# Side-chain replacements in a minibinder against a BRCT domain-containing protein

The target is a BRCT domain-containing protein from Xanthomonadales.

Target sequence: MPSEKVTRILTKRGLPDADIAAMSEAQAWDYVYATEPPKREKGLEVCFTGFADAEKAELVAMARQANMTVVTRVTVSLFILCAGPAPGAAKIKHATAQGARIVSREQLEEFIQTGEISA

Starting binder: PPTFEDLTPEQQHRLREEALPEDYANVLARLGDQADEAIDELFRFFDESDDDDEEDELWAELERRAAA

Predicted complex (target, then binder):
Amino acid sequence: MPSEKVTRILTKRGLPDADIAAMSEAQAWDYVYATEPPKREKGLEVCFTGFADAEKAELVAMARQANMTVVTRVTVSLFILCAGPAPGAAKIKHATAQGARIVSREQLEEFIQTGEISA
Amino acid sequence: PPTFEDLTPEQQHRLREEALPEDYANVLARLGDQADEAIDELFRFFDESDDDDEEDELWAELERRAAA
């Protein structure tokens, strides 16, 4: 019988109790990963760092109007980190390590207008 | 060095639910028995703050714990 936590997840996904009870812990977690629903709509993720609050709010609104998904931290699926004059060192490190594009405000504006990011 | 793959399946699921960056997952894996507490601290931070300086301080603290 798998642990209570993974059992709750599988129950929410519609598996009958008998099917869950027949699984090992490893099988149960494999099933969870295999059936994980898509976490989001298809909008590209953008995170902002290093902007004053008023400018950040402006940029967030612009990105949302362009159907981007604004996130407040670097995630594994982050597409763009938009860096201002004082960006967070951890955000830069994590975005760089996973290959997200790090762009200026001007480059983000160009991407929203054209669909391309200048090299 | 320990990585995301060395975390328990439950810990891996917690990190995936929050789409945690690989660097965070790797540093957390190095904490061993202290990983669950550190994951709780990190997720509380993400729920309560988006301050870059606070994130930098938290990251530095996690690295210090992992180096001990």

All structures and binding effects described here are computed, not measured.

## 1. A19D/L20I/E22G

In the starting binder, the initial reference, loop residue A19 rests on target T75 and pairs backbones with V76. Neighbouring binder residues L20 and E22 only graze the target. The mutant's predicted interface is better, and it becomes the reference. D19 keeps both contacts and adds a salt bridge to target K39, which may outweigh repulsion from target E45, although no replacement is tested alone.

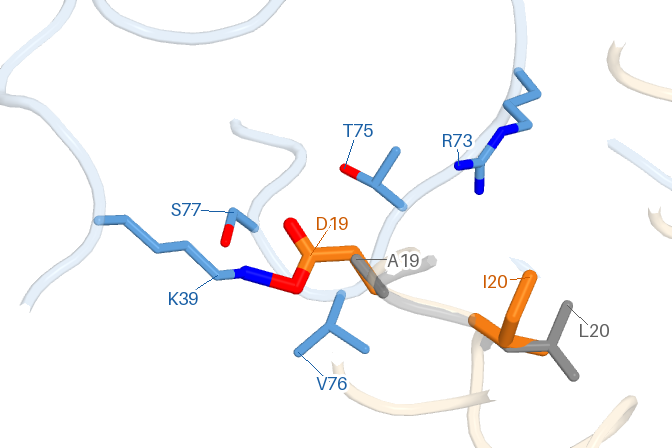
A19D/L20I near target K39, R73, T75 and V76, with old side chains gray, new ones orange and target residues blue. In every panel, a dashed line is a polar contact in that particular model; some don't hold up in repeat predictions, and the text doesn't count them.

## 2. P9I/D23E/D56E

Binder P9 contacts target W29 and Y33, D23 pairs with target K93, and D56 hydrogen-bonds to the target backbone at A89 and A90. Predicted binding is greatly diminished. Both glutamates retain the polar contacts, but I9 loses a backbone hydrogen bond to Y33, and binder E10 and W59 lose some packing, suggesting a generally looser fit.

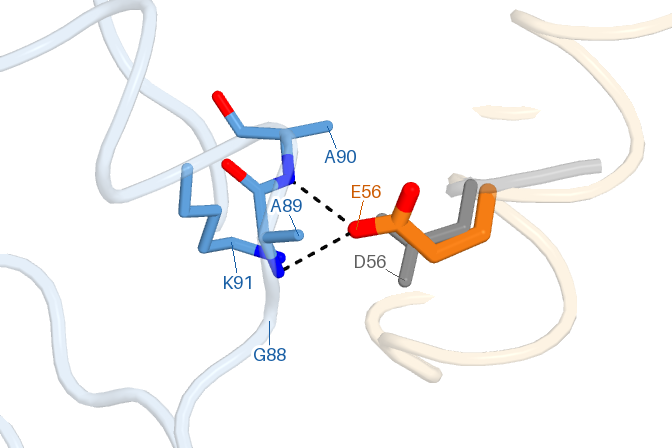
D56E beside target G88, A89, A90 and K91.

## 3. P2A/D19V/D56E

Binder P2 has no stable contact, D19 pairs with target K39, and D56 binds the target's A89–A90 backbone. This mutant is expected to bind far worse. It has no reliable placement on the target, so new contacts cannot explain the result, though D56E recurs from mutant 2.

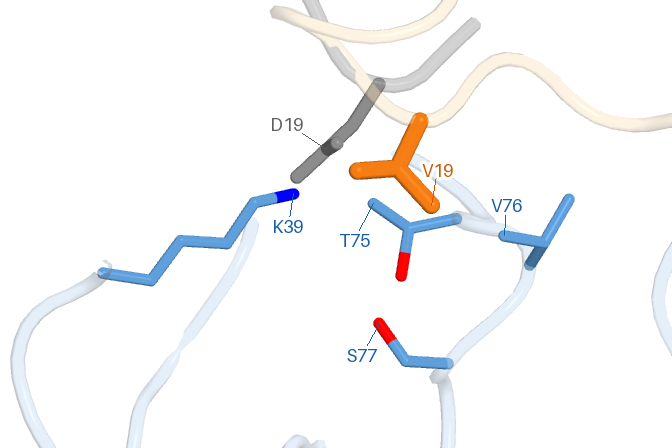
D19V beside target K39, T75, V76 and S77.

## 4. E10F/F46Y/D52N

Binder E10 contacts target K5 and W29, and F46 lies against target R73. Binder D52, in helix 4, hydrogen-bonds to target T49 and G50 and pairs with K91. The model indicates much weaker binding. The bound arrangement is uncertain, but removing two carboxylates that face lysines is a plausible cause.

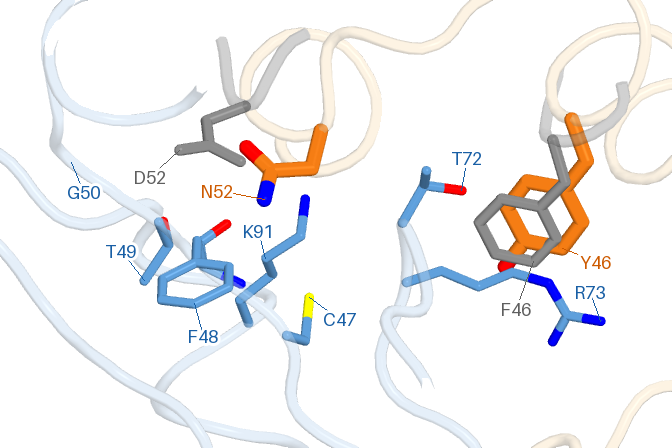
F46Y/D52N overlaid on the reference pose, near target T49, G50, R73 and K91.

## 5. D52Y/E63D

Binder D52 sits among target T49, G50, G88 and K91, while E63 only brushes target K93. The predicted interface is far worse than the reference's. No convincing complex emerges; a bulky, neutral tyrosine probably cannot reproduce the aspartate's compact polar network.

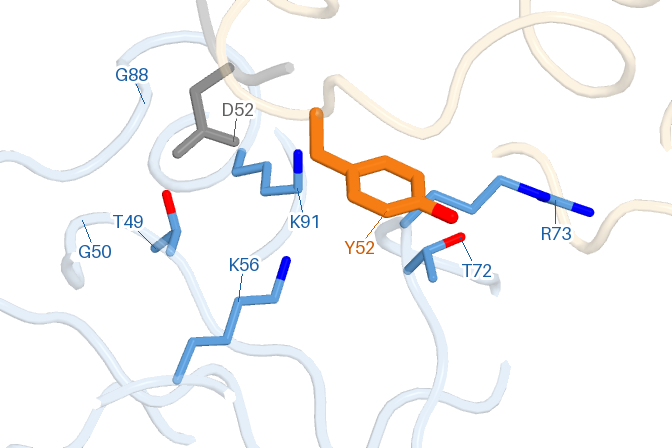
D52Y overlaid on the reference pose, near target T49, G50, G88 and K91.

## 6. E18N/E55R/D56F

Binder E18 and E55 form salt bridges with target R73 and K91, respectively, and D56 meets the backbone at the start of a target helix. Modelled binding falls sharply. The mutant's position is unresolved, but R55 may repel K91, and a phenyl ring cannot replace the hydrogen bonds of D56.

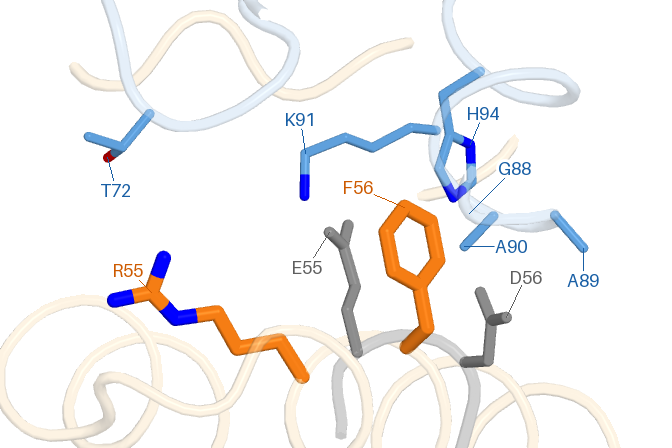
E55R/D56F overlaid on the reference pose, near target A89, A90 and K91.

## 7. P21N/F46W/D56W

Binder P21 touches target V74, F46 touches target R73, and D56 binds the target's A89–A90 backbone. This mutant is predicted to bind far worse. Without a dependable structure, crowding by the tryptophans and lost hydrogen bonds at position 56 remain conjectures.

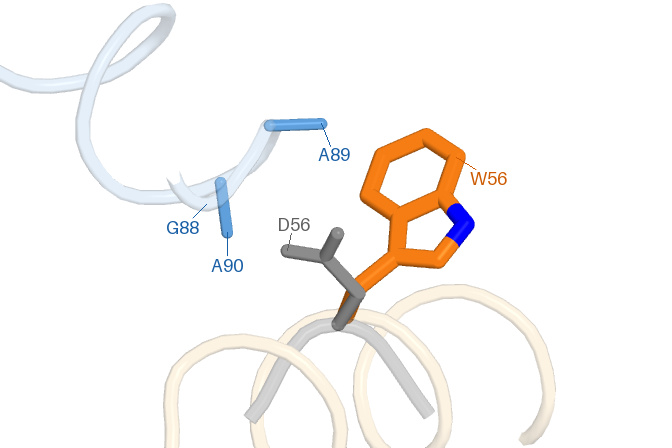
D56W beside target G88, A89 and A90.

## 8. P1G/D51S

Neither binder P1, at the N terminus, nor D51, in the loop before helix 4, contacts the target consistently. According to the model, binding improves, and this mutant becomes the reference. The new residues also lack stable contacts, so direct interactions do not explain the gain.

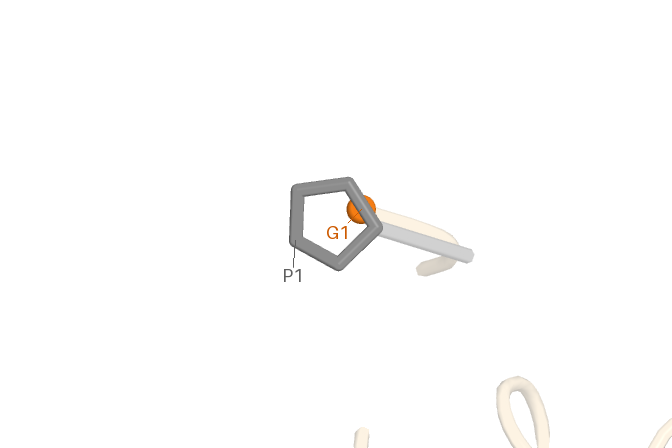
P1G, with no target residue close enough to show.

## 9. Y24L/D50G/E55D

Binder Y24 leans on target H94, D50 pairs with target K56, and E55 contacts target A90 and K91. The computed interface is much poorer than the reference's. L24 still meets H94 and D55 still reaches K91, but the K56 bridge and position 55's packing on A90 disappear. Binder D19 also releases target S77, and D23 its bridge to target K93; these losses probably add up.

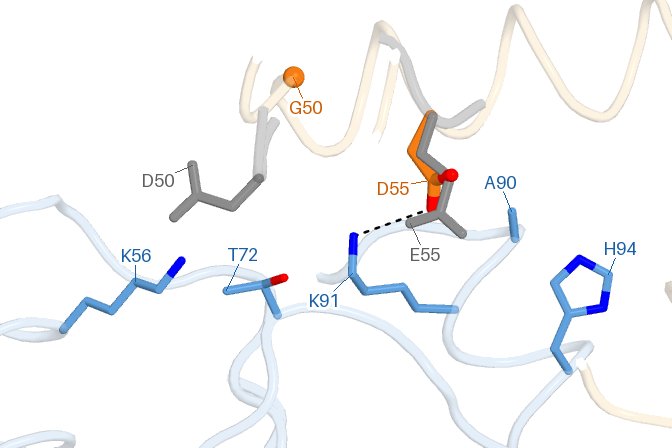
D50G/E55D near target K56, A90 and K91.

## 10. E18M/D19R/F43L

Binder E18 pairs with target R73; D19 contacts target K39, T75, V76 and S77 but lies near the like-charged E45. Binder F43 has no lasting contact. Predicted binding is enhanced, making this mutant the reference. M18 gives up the salt bridge but keeps its backbone hydrogen bond to R73. R19 pairs with E45 and hydrogen-bonds to T75, plausibly offsetting its proximity to K39 and the lost S77 bonds, though the other replacements may contribute.

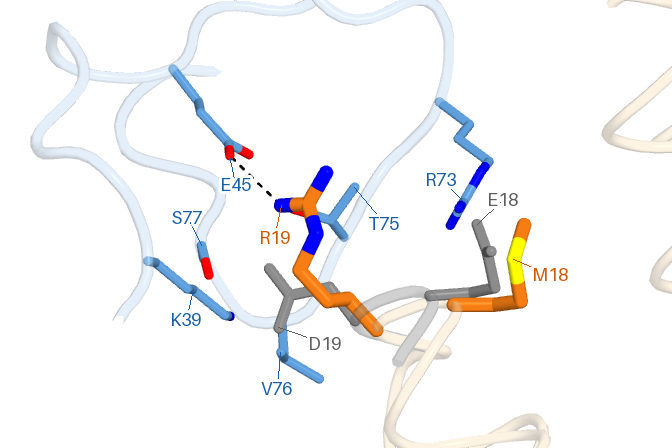
E18M/D19R near target K39, E45, R73 and T75.

## 11. D23E/E54D/W59Y

Binder D23 pairs with target K93, E54 has no steady partner, and W59 covers target A90, K93 and H94. This mutant is expected to bind about equally well, and the reference stays. E23 trades the salt bridge for packing against target H94 and A97, Y59 loses A90, and binder P21 gains H94. The gains and losses may cancel.

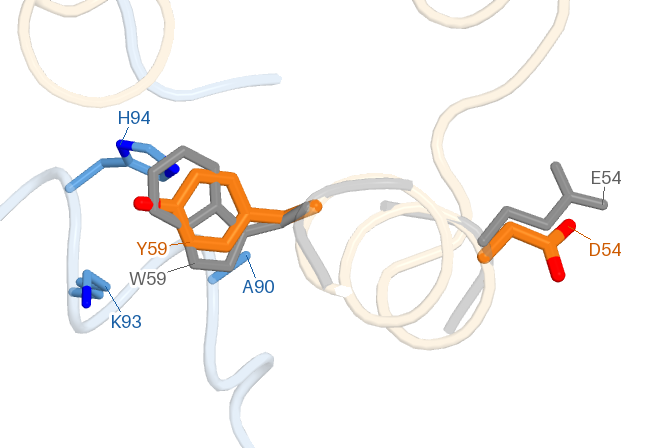
E54D/W59Y with target A90, K93 and H94.

## 12. D23R/Y24F/E55D

Binder D23 and Y24, in helix 2, meet target K93 and H94, while E55 contacts target A90 and K91. The model points to greatly reduced binding. No trustworthy placement results; R23 may repel K93, and E55D, shared with mutant 9, shortens the reach of that acid.

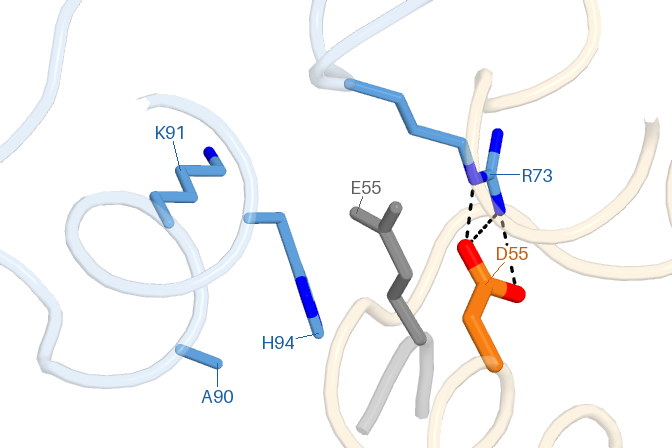
E55D near target R73, A90, K91 and H94.

## 13. R19G/D56E/W59Y

Binder R19 engages target E45, T75 and V76, while D56 and W59 line the target helix from A89 to H94. The predicted interface is far inferior to the reference's. G19 retains only the backbone pairing with V76, E56 keeps its hydrogen bonds, and Y59 loses target A90. Because mutant 11 tolerates W59Y, the missing arginine and D56E are likelier causes.

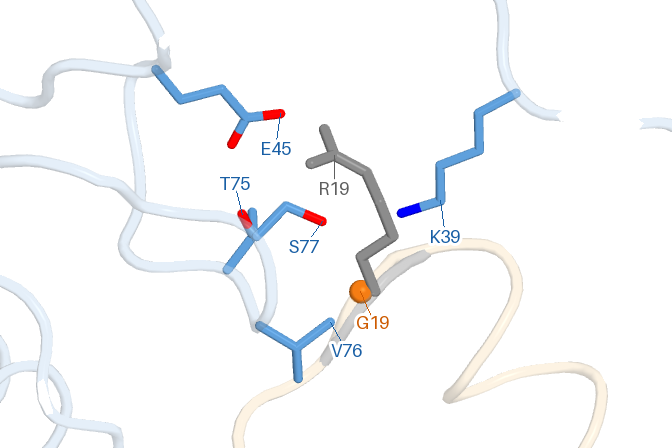
R19G beside target K39, E45, T75 and V76.

## 14. R16L/I20D

Binder R16, in helix 1, lightly touches target Y33, and loop residue I20 skims target R73 and V76. Computed binding is severely diminished. The complex is poorly defined, and such marginal contacts do not explain the loss; a charge at position 20 might disturb the binder's own loop.

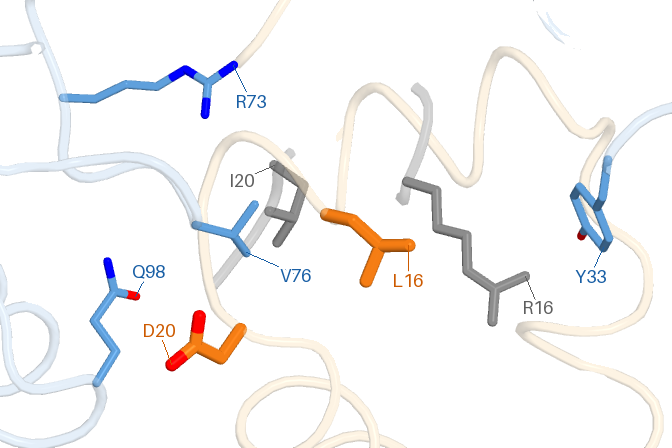
R16L/I20D overlaid on the reference pose, near target Y33, R73 and V76.

## 15. Q12M/R19K/Y24N

Binder Q12 grazes target Y33, R19 engages target E45, T75 and V76, and Y24 rests on target H94. This mutant is predicted to bind much more weakly. N24 still touches H94, but K19 keeps only the backbone pairing, and other contacts with target Y33 and K93 vanish. Positive charge alone may not substitute for arginine's longer reach and hydrogen bonding.

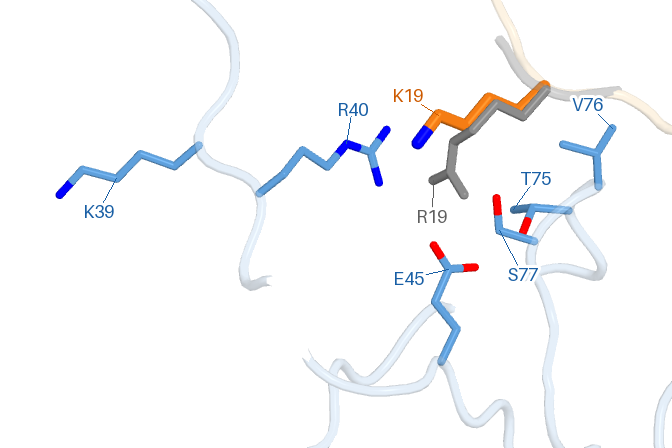
R19K beside target K39, E45, T75 and V76.

## 16. E55L/W59H

In binder helix 4, E55 contacts target A90 and K91, and W59 spans target A90, K93 and H94. The model indicates a large loss of binding. No bound arrangement is reliable, but leucine cannot form the K91 salt bridge, and histidine probably covers less surface than tryptophan.

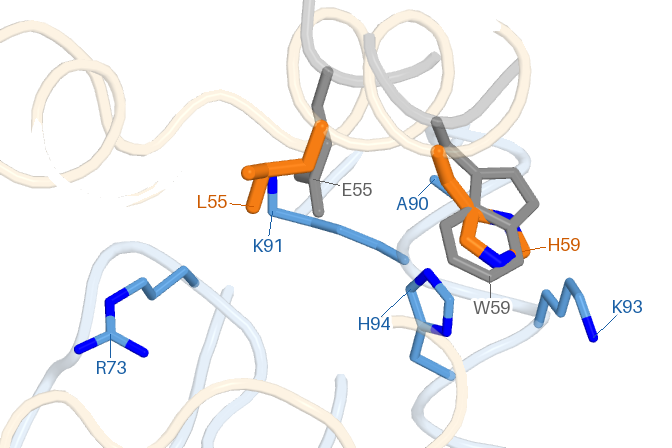
E55L/W59H overlaid on the reference pose, near target A90, K91, K93 and H94.

## Final design and target preferences

The best design is mutant 10, which carries P1G/E18M/A19R/L20I/E22G/F43L/D51S relative to the starting binder and is predicted to bind far better.

Final binder: GPTFEDLTPEQQHRLREMRIPGDYANVLARLGDQADEAIDELLRFFDESDSDDEEDELWAELERRAAA

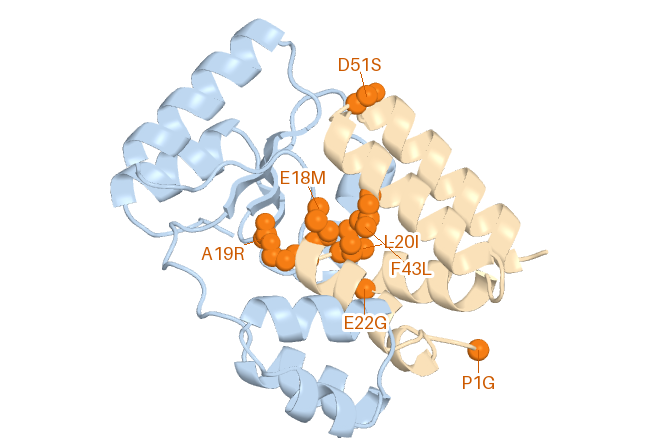
The final complex, with the target pale blue, the binder pale orange and side chains that differ from the start as orange spheres.

The predictions favor acidic binder residues facing the target's lysines: E10 at K5, D50 at K56, and D52 and E55 at K91. Binder D23 similarly faces target K93, although glutamate is tolerated there in one combination. Aspartate appears to suit binder position 56, where it caps the target helix beginning at A89.

In the binder loop, the preferred combination has arginine at 19, reaching target E45 and T75 while its backbone pairs with V76. Ring-containing side chains supply much of the packing: binder P9 and H13 on target W29, P21 on target V74, F46 on target R73, and Y24 and W59 around target H94. Tyrosine can serve at binder position 59 in one mutant.

Every mutant that replaces binder Y24, F46, D52, E55 or D56 has much worse predicted binding, even when the replacement is conservative. The predictions also disfavor mutants with glycine, valine or lysine at binder position 19, aspartate at 20, or arginine at 23. Because the replacements always come in groups, these preferences for individual positions remain inferences.